The target is a winged helix-turn-helix transcriptional regulator from Aliiroseovarius, possibly a single domain of the full protein. The site is a mostly helical surface, which a 65-residue minibinder meets with its first two helices.

Target sequence: MNKPTPVHPELRDQAHQTRTTSAGWMLQRLACMTETQMQTRLKVHGLKMDHFIVLMALTEKEGASQTEIGEGLRLAGYTVSRALDALEKQGLVERKQDAQSRRTHRVFLTDDGRALMPSIFGIIGDLNKDLLDQLPAEDQQEFLRLLTVLTQAVGSGCG

Starting binder: DLEYARKEARYFLEKGSPRGFKIFFRNFMRVNGLESPEDLEKLEKLKTAEEIYAFFEEFMEKHFG

Here is the predicted structure of the unmutated complex.
């Protein structure tokens, strides 16, 4: 009678349990779900995730240079450049040459871009509500508090 | 997703934002490959969120049933 070593079943079970009870794994799963839902809603606006991220950054800091946007978002320069090209083609942003440096372009929302942003904020709000509604009301505030503590502790390590 | 498109249209109707609505609607037409000169001209002439919403619903019925 040939008895295989049961190492694989026990290791498999431990790996499964570790993954399903790990805060890091759970956070990654929630982030993936949220990003997927965001991408789906952005698509009806003709926007991609990189476009959304750049729009948010510009709304917080209009007049930033492409370099400043890339550094703040931890995005490669070509990624930022392609996103800005697409957004400019859609009439949502515009580039203006810096008065102090001809090689520097400052990026601004257009009137069309500003008119669209409240809808984009609404999408974010809806996604946050959909996520938090999974928790009892009394736990929602505590969950946000704990997320804030952890997010501030790690700073901008991932963008 | 058509459900999300209707949700966005209702947002613009409720907020009374004709400019934002037209931007959304044009981009929605384009991303679905349904952009036409006739529809773009009709959209451009509309003035109120209510008019744009009525056209959006007509467009949705025509193309998606």
């Amino acid at each position: 009678m040939n008895k295989p070593t049961p190492v694989h079943p026990e290791l498999r079970d431990q790996a499964h349990q570790t993954r399903t009870t790990s805060a890091g794994w759970m956070l990654q799963r929630l982030a993936c779900m949220t990003e997927t839902q965001m991408q789906t809603r952005l698509k009806v606006h003709g926007l991609k995730m990189d476009h959304f991220i750049v729009l948010m950054a510009l709304t917080e800091k209009e007049g930033a240079s492409q370099t400043e946007i890339g550094e703040g978002l931890r995005l490669a320069g070509y990624t930022v450049s392609r996103a800005l090209d697409a957004l400019e083609k859609q009439g949502l942003v515009e580039r203006k040459q810096d008065a102090q440096s001809r090689r520097t372009h400052r990026v601004f929302l257009t009137d069309d871009g500003r008119a669209l942003m409240p809808s984009i904020f609404g999408i974010i709000g809806d996604l946050n509500k959909d996520l938090l509604d999974q928790l009892p009301a009394e736990d929602q505030q505590e969950f946000l508090r704990l997320l804030t503590v952890l997010t501030q502790a790690v700073g901008s390590g991932c963008g | 997703d058509l459900e999300y498109a209707r949700k966005e249209a209702r947002y613009f109707l409720e907020k009374g934002s004709p400019r934002g609505f037209k931007i959304f609607f044009r981009n929605f037409m384009r991303v679905n490959g349904l952009e036409s000169p006739e529809d773009l001209e009709k959209l451009e002439k509309l003035k109120t969120a209510e008019e744009i919403y009525a056209f959006f619903e007509e467009f949705m019925e025509k193309h998606f049933g």

All structures and binding effects here are computed and would need experimental confirmation.

Binder helix 1 lies along target Thr40, Arg41, His45 and the stretch from Pro118 to Asp126. Helix 2 faces target Val44, His45, Asp111, Asp112 and Ala115. Every substitution is in the binder, and each variant is made from the best design so far and compared with it.

## Ile23→Trp

The predicted effect of Ile23→Trp is that binding gets weaker. Ile23, on helix 2, rests against target Asp112. With tryptophan the binder cannot be placed reliably, which suggests that the large ring does not fit. Isoleucine stays.

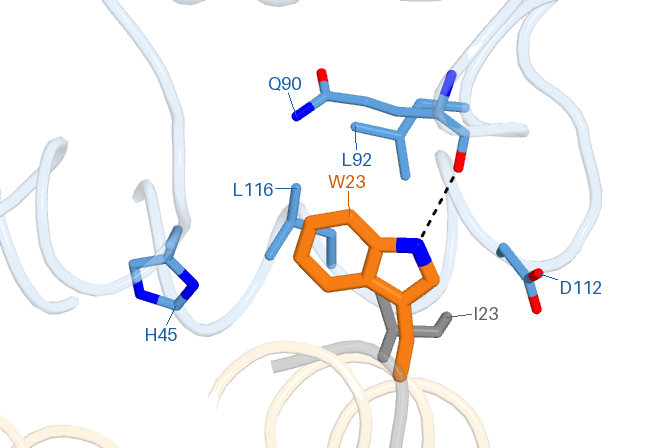
Ile23→Trp near target Asp112 and Leu116, with the old side chain gray, the new one orange and target residues blue. Here and below, any dashes link polar atoms that lie close in one sampled model; a bond that most other predictions lack is treated as absent in the text.

## Ile23→Val

With Ile23→Val, the predicted hold on the target is much tighter. Valine keeps the contact with target Asp112 and adds Leu116. Nearby, binder Arg26 gains a salt bridge to Asp112, and binder Asn27 settles against target His45. Losing one carbon may let helix 2 seat more closely. Val23 is carried forward.

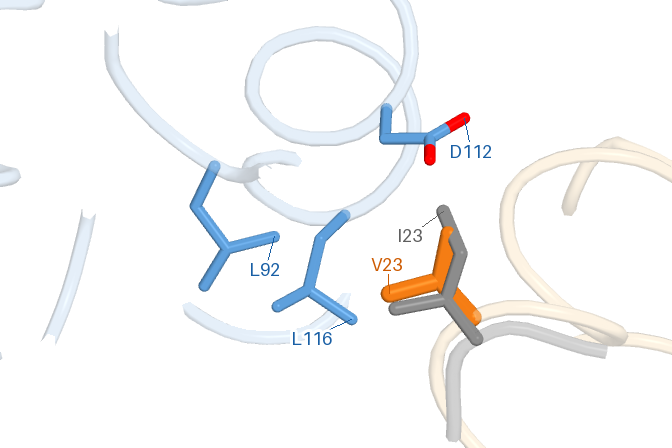
Ile23→Val beside target Leu92, Asp112 and Leu116.

## Tyr11→Asp

Tyr11→Asp makes for a poorer predicted binder. The tyrosine, on helix 1, covers target Pro118 and Ser119, whereas aspartate finds no lasting partner, and binder Glu8 loses target Ile123. A short, charged side chain apparently cannot replace the ring's reach. The variant is set aside.

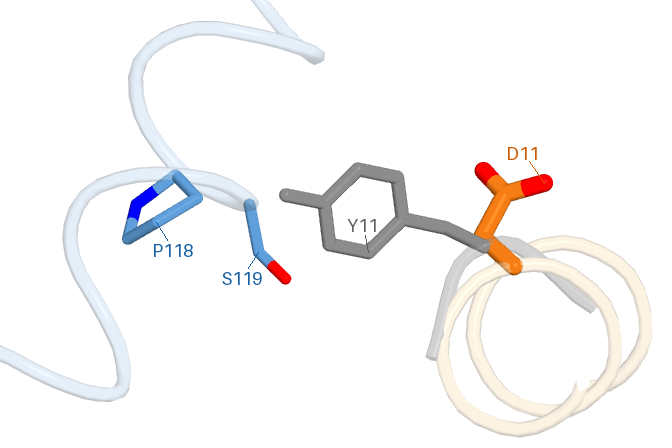
Tyr11→Asp opposite target Pro118 and Ser119.

## Tyr4→Phe and Arg19→Lys

Together, Tyr4→Phe and Arg19→Lys are expected to weaken binding. Phenylalanine keeps tyrosine's contacts with target Thr40 and Arg41. Lysine, on helix 2, still lies against target Asp111 and Ala115, but the salt bridge moves from Asp112 to Asp111. That switch or the missing hydroxyl could be responsible, and neither substitution is kept.

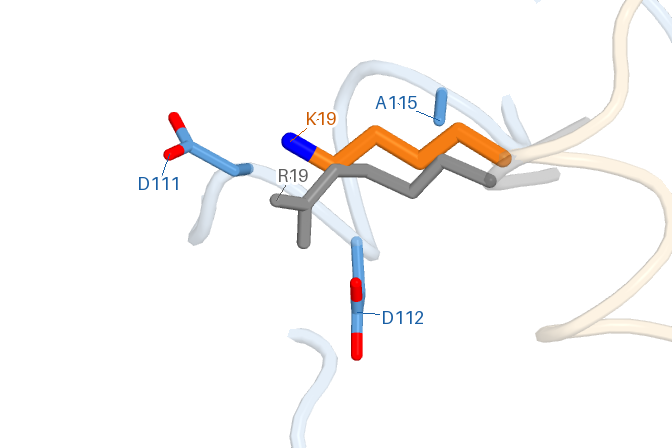
Arg19→Lys with target Asp111, Asp112 and Ala115.

## Phe24→Arg

After Phe24→Arg, the modelled hold is much looser. Phe24, on helix 2, sits against target Val44 and His45, and with arginine no dependable binding arrangement emerges. Forcing a charge into this largely nonpolar contact is the probable cost. Phenylalanine remains.

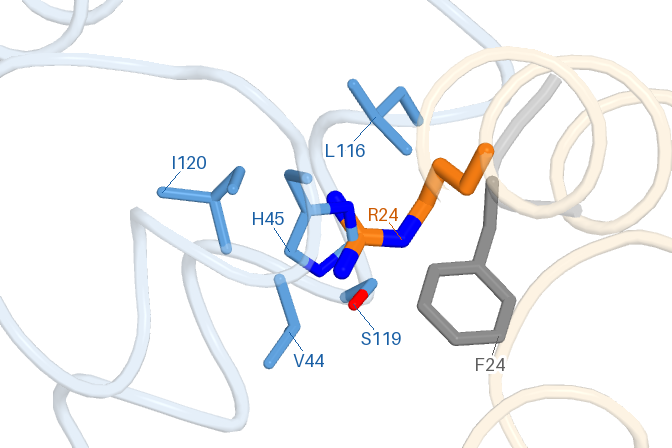
Phe24→Arg laid onto the earlier design's pose, near target Val44, His45 and Leu116.

## Glu8→Arg and Phe24→Leu

Glu8→Arg with Phe24→Leu gives a poorer binder in the prediction. Glu8, on helix 1, forms a salt bridge with target Arg41 and hydrogen bonds to His45 and Ser119. Arginine turns instead to target Gly122, Asp126 and the Ser119 backbone, while leucine retains target Val44 and His45. Either abandoning Glu8's partners or losing the aromatic ring may outweigh the new salt bridge to Asp126. Both substitutions are dropped.

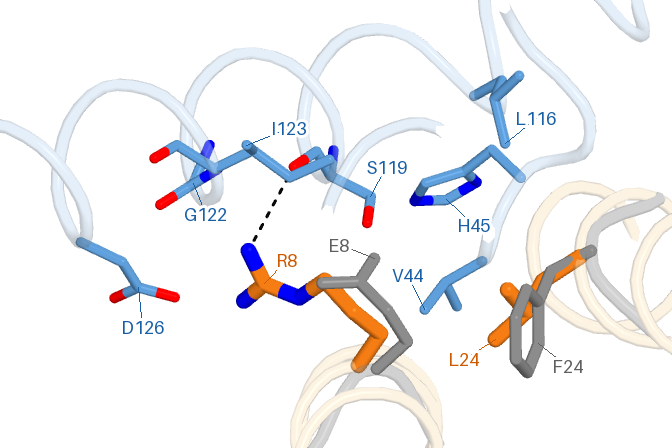
Glu8→Arg and Phe24→Leu among target Val44, His45, Ser119 and Asp126.

## Phe12→Asn and Arg19→Asn

The predicted effect of Phe12→Asn with Arg19→Asn is much weaker binding. On helix 1, Asn12 only grazes target Ser119, where phenylalanine rested. Asn19 keeps target Ala115 but loses Asp111 and the salt bridge to Asp112. Removing a positive charge beside two aspartates is a plausible cause, though the pair cannot be separated. Neither is retained.

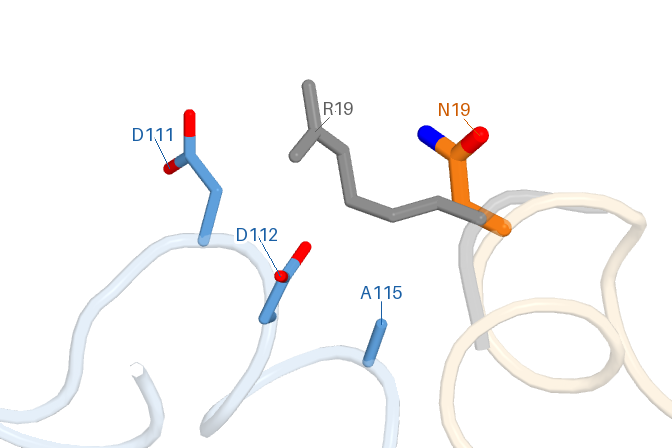
Arg19→Asn facing target Asp111, Asp112 and Ala115.

## Tyr11→Arg and Phe12→Ala

With Tyr11→Arg and Phe12→Ala, the computed hold is tighter. Arg11 trades tyrosine's contacts at target Pro118 and Ser119 for a hydrogen bond to the Gly122 backbone and a salt bridge to Asp126. Ala12 gives up Ser119, and binder Arg30 gains a hydrogen bond to target Gln90. Arginine's length and charge seem well suited here, although the smaller residue at 12 may also contribute. Both are carried forward.

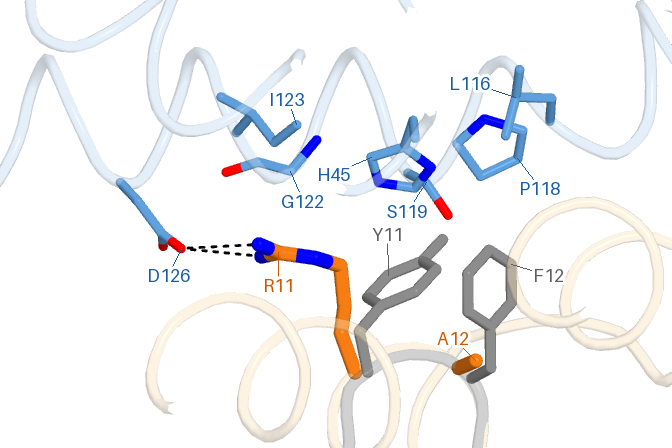
Tyr11→Arg and Phe12→Ala near target Ser119, Gly122 and Asp126.

## Gly20→Trp and Phe28→Lys

Gly20→Trp with Phe28→Lys yields a far poorer predicted binder. On helix 2, Gly20 just brushes target Ala115, and Phe28 does the same at target Val44. The variant has no trustworthy placement on the target. Tryptophan may need room that is not there, or lysine may disturb a nonpolar region. The pair is discarded.

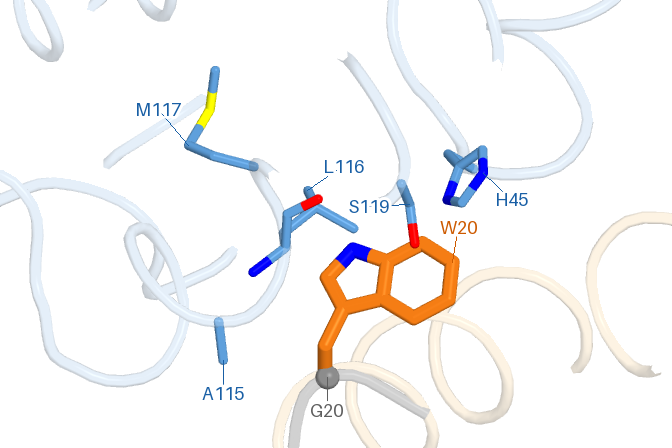
Gly20→Trp laid onto the earlier design's pose, near target Ala115, Leu116 and Ser119.

## Arg11→Glu and Ser17→Trp

Arg11→Glu and Ser17→Trp together are expected to weaken binding greatly. Glutamate loses target Gly122 and puts a negative charge beside Asp126, where arginine made a salt bridge. In the binder's loop, position 17 goes from skimming target Ala115 to resting on Pro118. Repulsion is a reasonable inference, consistent with the Asp11 result, but tryptophan may share the blame. Neither is kept.

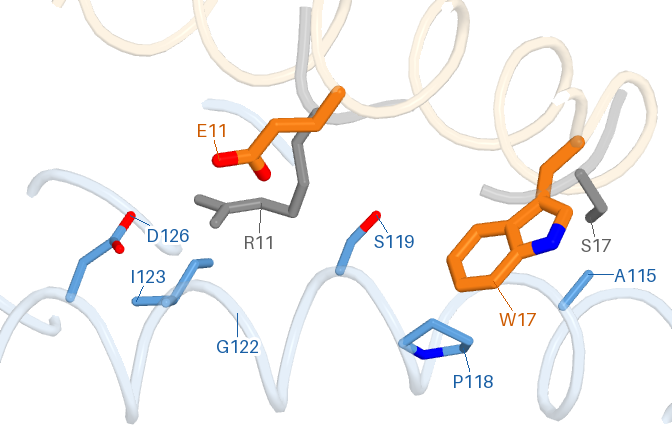
Arg11→Glu and Ser17→Trp with target Ala115, Pro118, Gly122 and Asp126.

## Asn27→Leu

Asn27→Leu loosens the predicted hold. Asn27, on helix 2, hydrogen-bonds to the backbone of target His45. Leucine touches His45 and Gln90 but cannot make that bond, and binder Glu8 loses its own hydrogen bond to His45. Extra nonpolar contact seems a poor exchange, and asparagine stays.

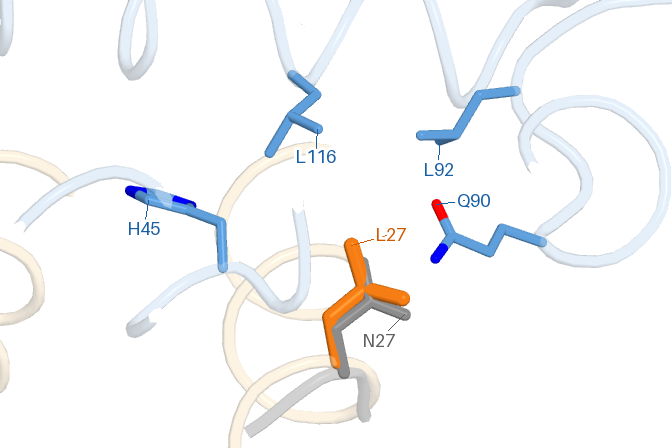
Asn27→Leu beside target His45, Gln90 and Leu92.

## Glu8→His and Asn27→Ser

By prediction, Glu8→His with Asn27→Ser makes a poorer binder. Serine preserves the bond to the target His45 backbone. Histidine hydrogen-bonds to target Ser119 but loses glutamate's bond to His45 and its contact with Ile123, while binder Arg11 loses its bond to target Gly122. These losses point tentatively to position 8, even though histidine removes a like charge near target Asp126. The variant is set aside.

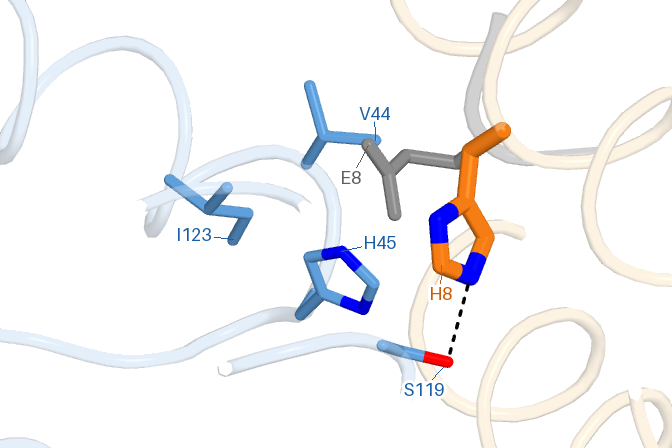
Glu8→His among target Val44, His45, Ser119 and Ile123.

## Tyr4→Phe and Phe28→Ile

The computed effect of Tyr4→Phe with Phe28→Ile is weaker binding. Phe4 again keeps target Thr40 and Arg41, and Ile28 meets target Val44 more fully than phenylalanine did. Binder Glu8 lies less snugly against target His45, but the contacts otherwise explain little. Both substitutions are dropped.

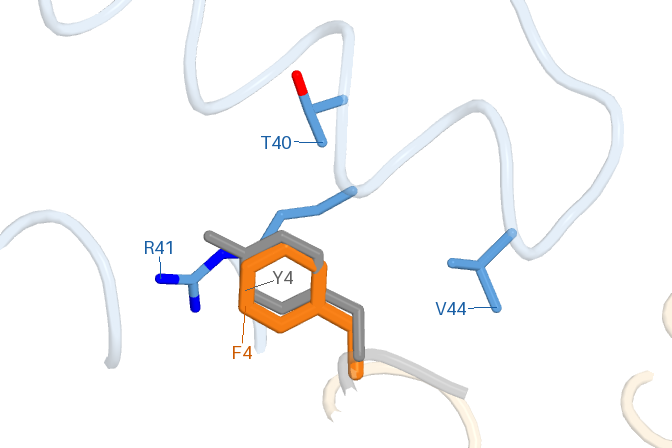
Tyr4→Phe next to target Thr40, Arg41 and Val44.

## Lys7→Asp and Arg26→Ile

With Lys7→Asp and Arg26→Ile, the modelled hold is much looser. Lys7, on helix 1, pairs with target Asp126 despite lying near the like charge of Arg41. Aspartate loses that pairing and hardly reaches Arg41. Isoleucine forfeits Arg26's salt bridge to target Asp112, and binder Arg30 lets go of target Gln90. The lost charge pairs probably account for the decline, in unknown shares. The original residues remain.

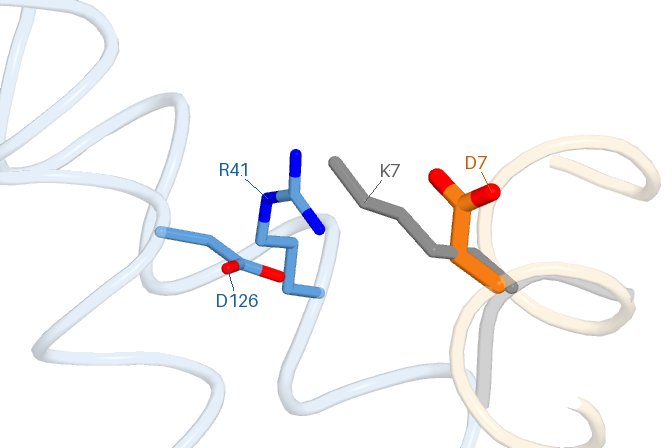
Lys7→Asp with target Arg41 and Asp126.

## Arg19→Lys and Val23→Met

Arg19→Lys with Val23→Met makes a far poorer binder in the model. Arg19 and Val23 both meet target Asp112, with valine also against Leu116, and the variant cannot be positioned with confidence. An earlier Lys19 variant still docked, so suspicion falls on the longer methionine, in line with the apparent shortage of room at 23. Neither is kept.

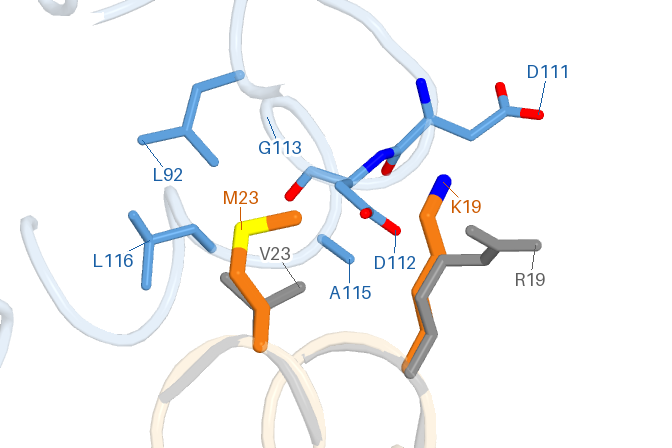
Arg19→Lys and Val23→Met laid onto the earlier design's pose, near target Asp111, Asp112 and Leu116.

## Lys15→Leu

Lys15→Leu is expected to strengthen binding. Lys15, on helix 1, has no consistent partner on the target. Leucine lies against target Pro118, and binder Arg11 adds contact with target Ser119. A nonpolar side chain plausibly suits the proline ring, which tyrosine at 11 once covered. Leu15 is carried forward.

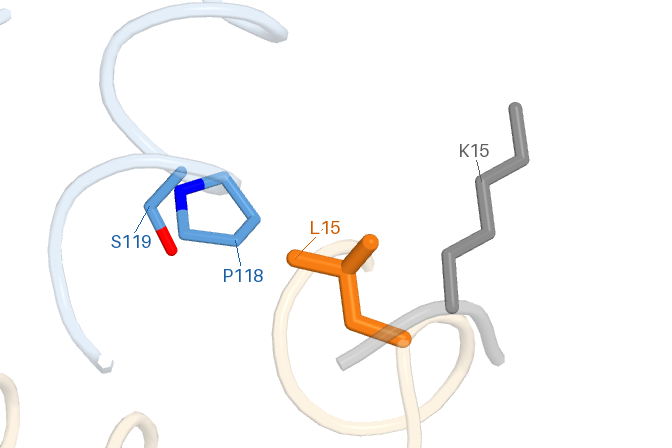
Lys15→Leu opposite target Pro118 and Ser119.

## Leu15→Pro

After Leu15→Pro, the predicted hold is much looser. Proline still touches target Pro118, so the contacts do not explain the loss. It lacks the backbone NH that helical hydrogen bonding needs and may distort helix 1. Leucine stays.

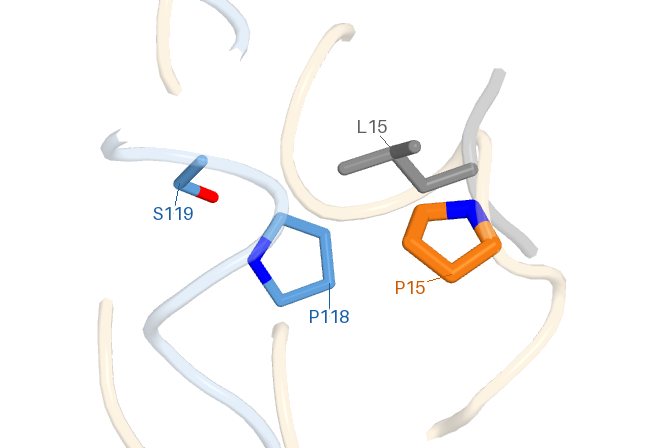
Leu15→Pro beside target Pro118 and Ser119.

## Asn27→Glu

Asn27→Glu gives a poorer predicted binder. Like leucine, glutamate touches target His45 and Gln90 but loses the hydrogen bond to the His45 backbone. Asparagine and serine can both donate a hydrogen bond, whereas a carboxylate cannot, which may be the difference. Asparagine is retained.

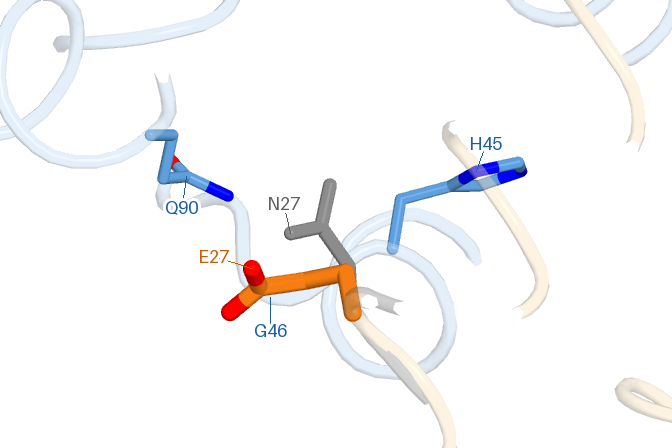
Asn27→Glu near target His45, Gly46 and Gln90.

## Tyr4→Leu

The expected effect of Tyr4→Leu is that binding stays about the same. Leucine, near the start of helix 1, keeps target Arg41 and releases Thr40. An aromatic ring therefore seems dispensable here, but with no clear gain, tyrosine remains.

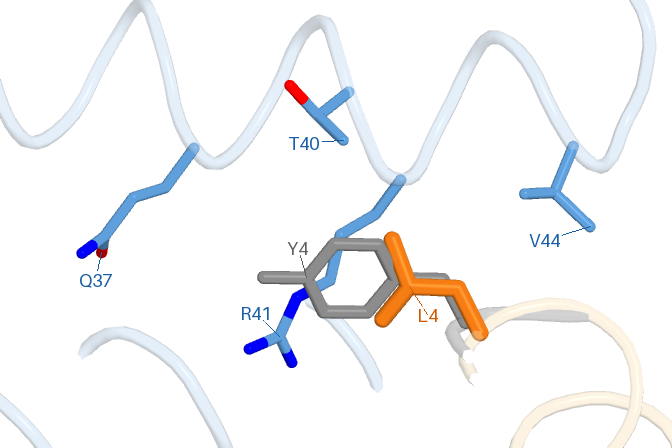
Tyr4→Leu with target Thr40, Arg41 and Val44.

## What the target asks of a binder

The best design overall carries Tyr11→Arg, Phe12→Ala, Lys15→Leu and Ile23→Val. It is predicted to bind far better than the starting design, with a confidently modelled interface.

Final binder: DLEYARKEARRALELGSPRGFKVFFRNFMRVNGLESPEDLEKLEKLKTAEEIYAFFEEFMEKHFG

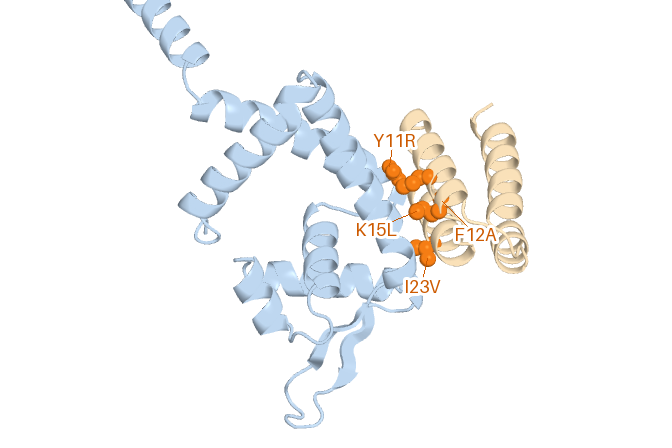
The whole final complex, with the target pale blue, the binder pale orange and side chains that differ from the start as orange spheres.

The predictions favor long, positive side chains facing the target's aspartates: binder Arg11 at Asp126, and Arg19 and Arg26 at Asp112. Much of this evidence comes from paired substitutions, so individual shares are uncertain.

They also favor nonpolar residues of fitting size: a small valine at binder position 23 against target Leu116, phenylalanine at 24 against Val44 and His45, and leucine at 15 against Pro118. Target His45 is best served by hydrogen bonds from binder Glu8 and, to its backbone, from Asn27. Position 4 accepts tyrosine or leucine, and position 12 can be as small as alanine alongside Arg11.

On the same predictions, a binder should avoid anything larger than valine at 23, arginine at 24, proline at 15, acidic residues at 11, and side chains at 27 that cannot donate a hydrogen bond. Bulk at 20 and an acid at 7 are also suspect, though neither is tested alone.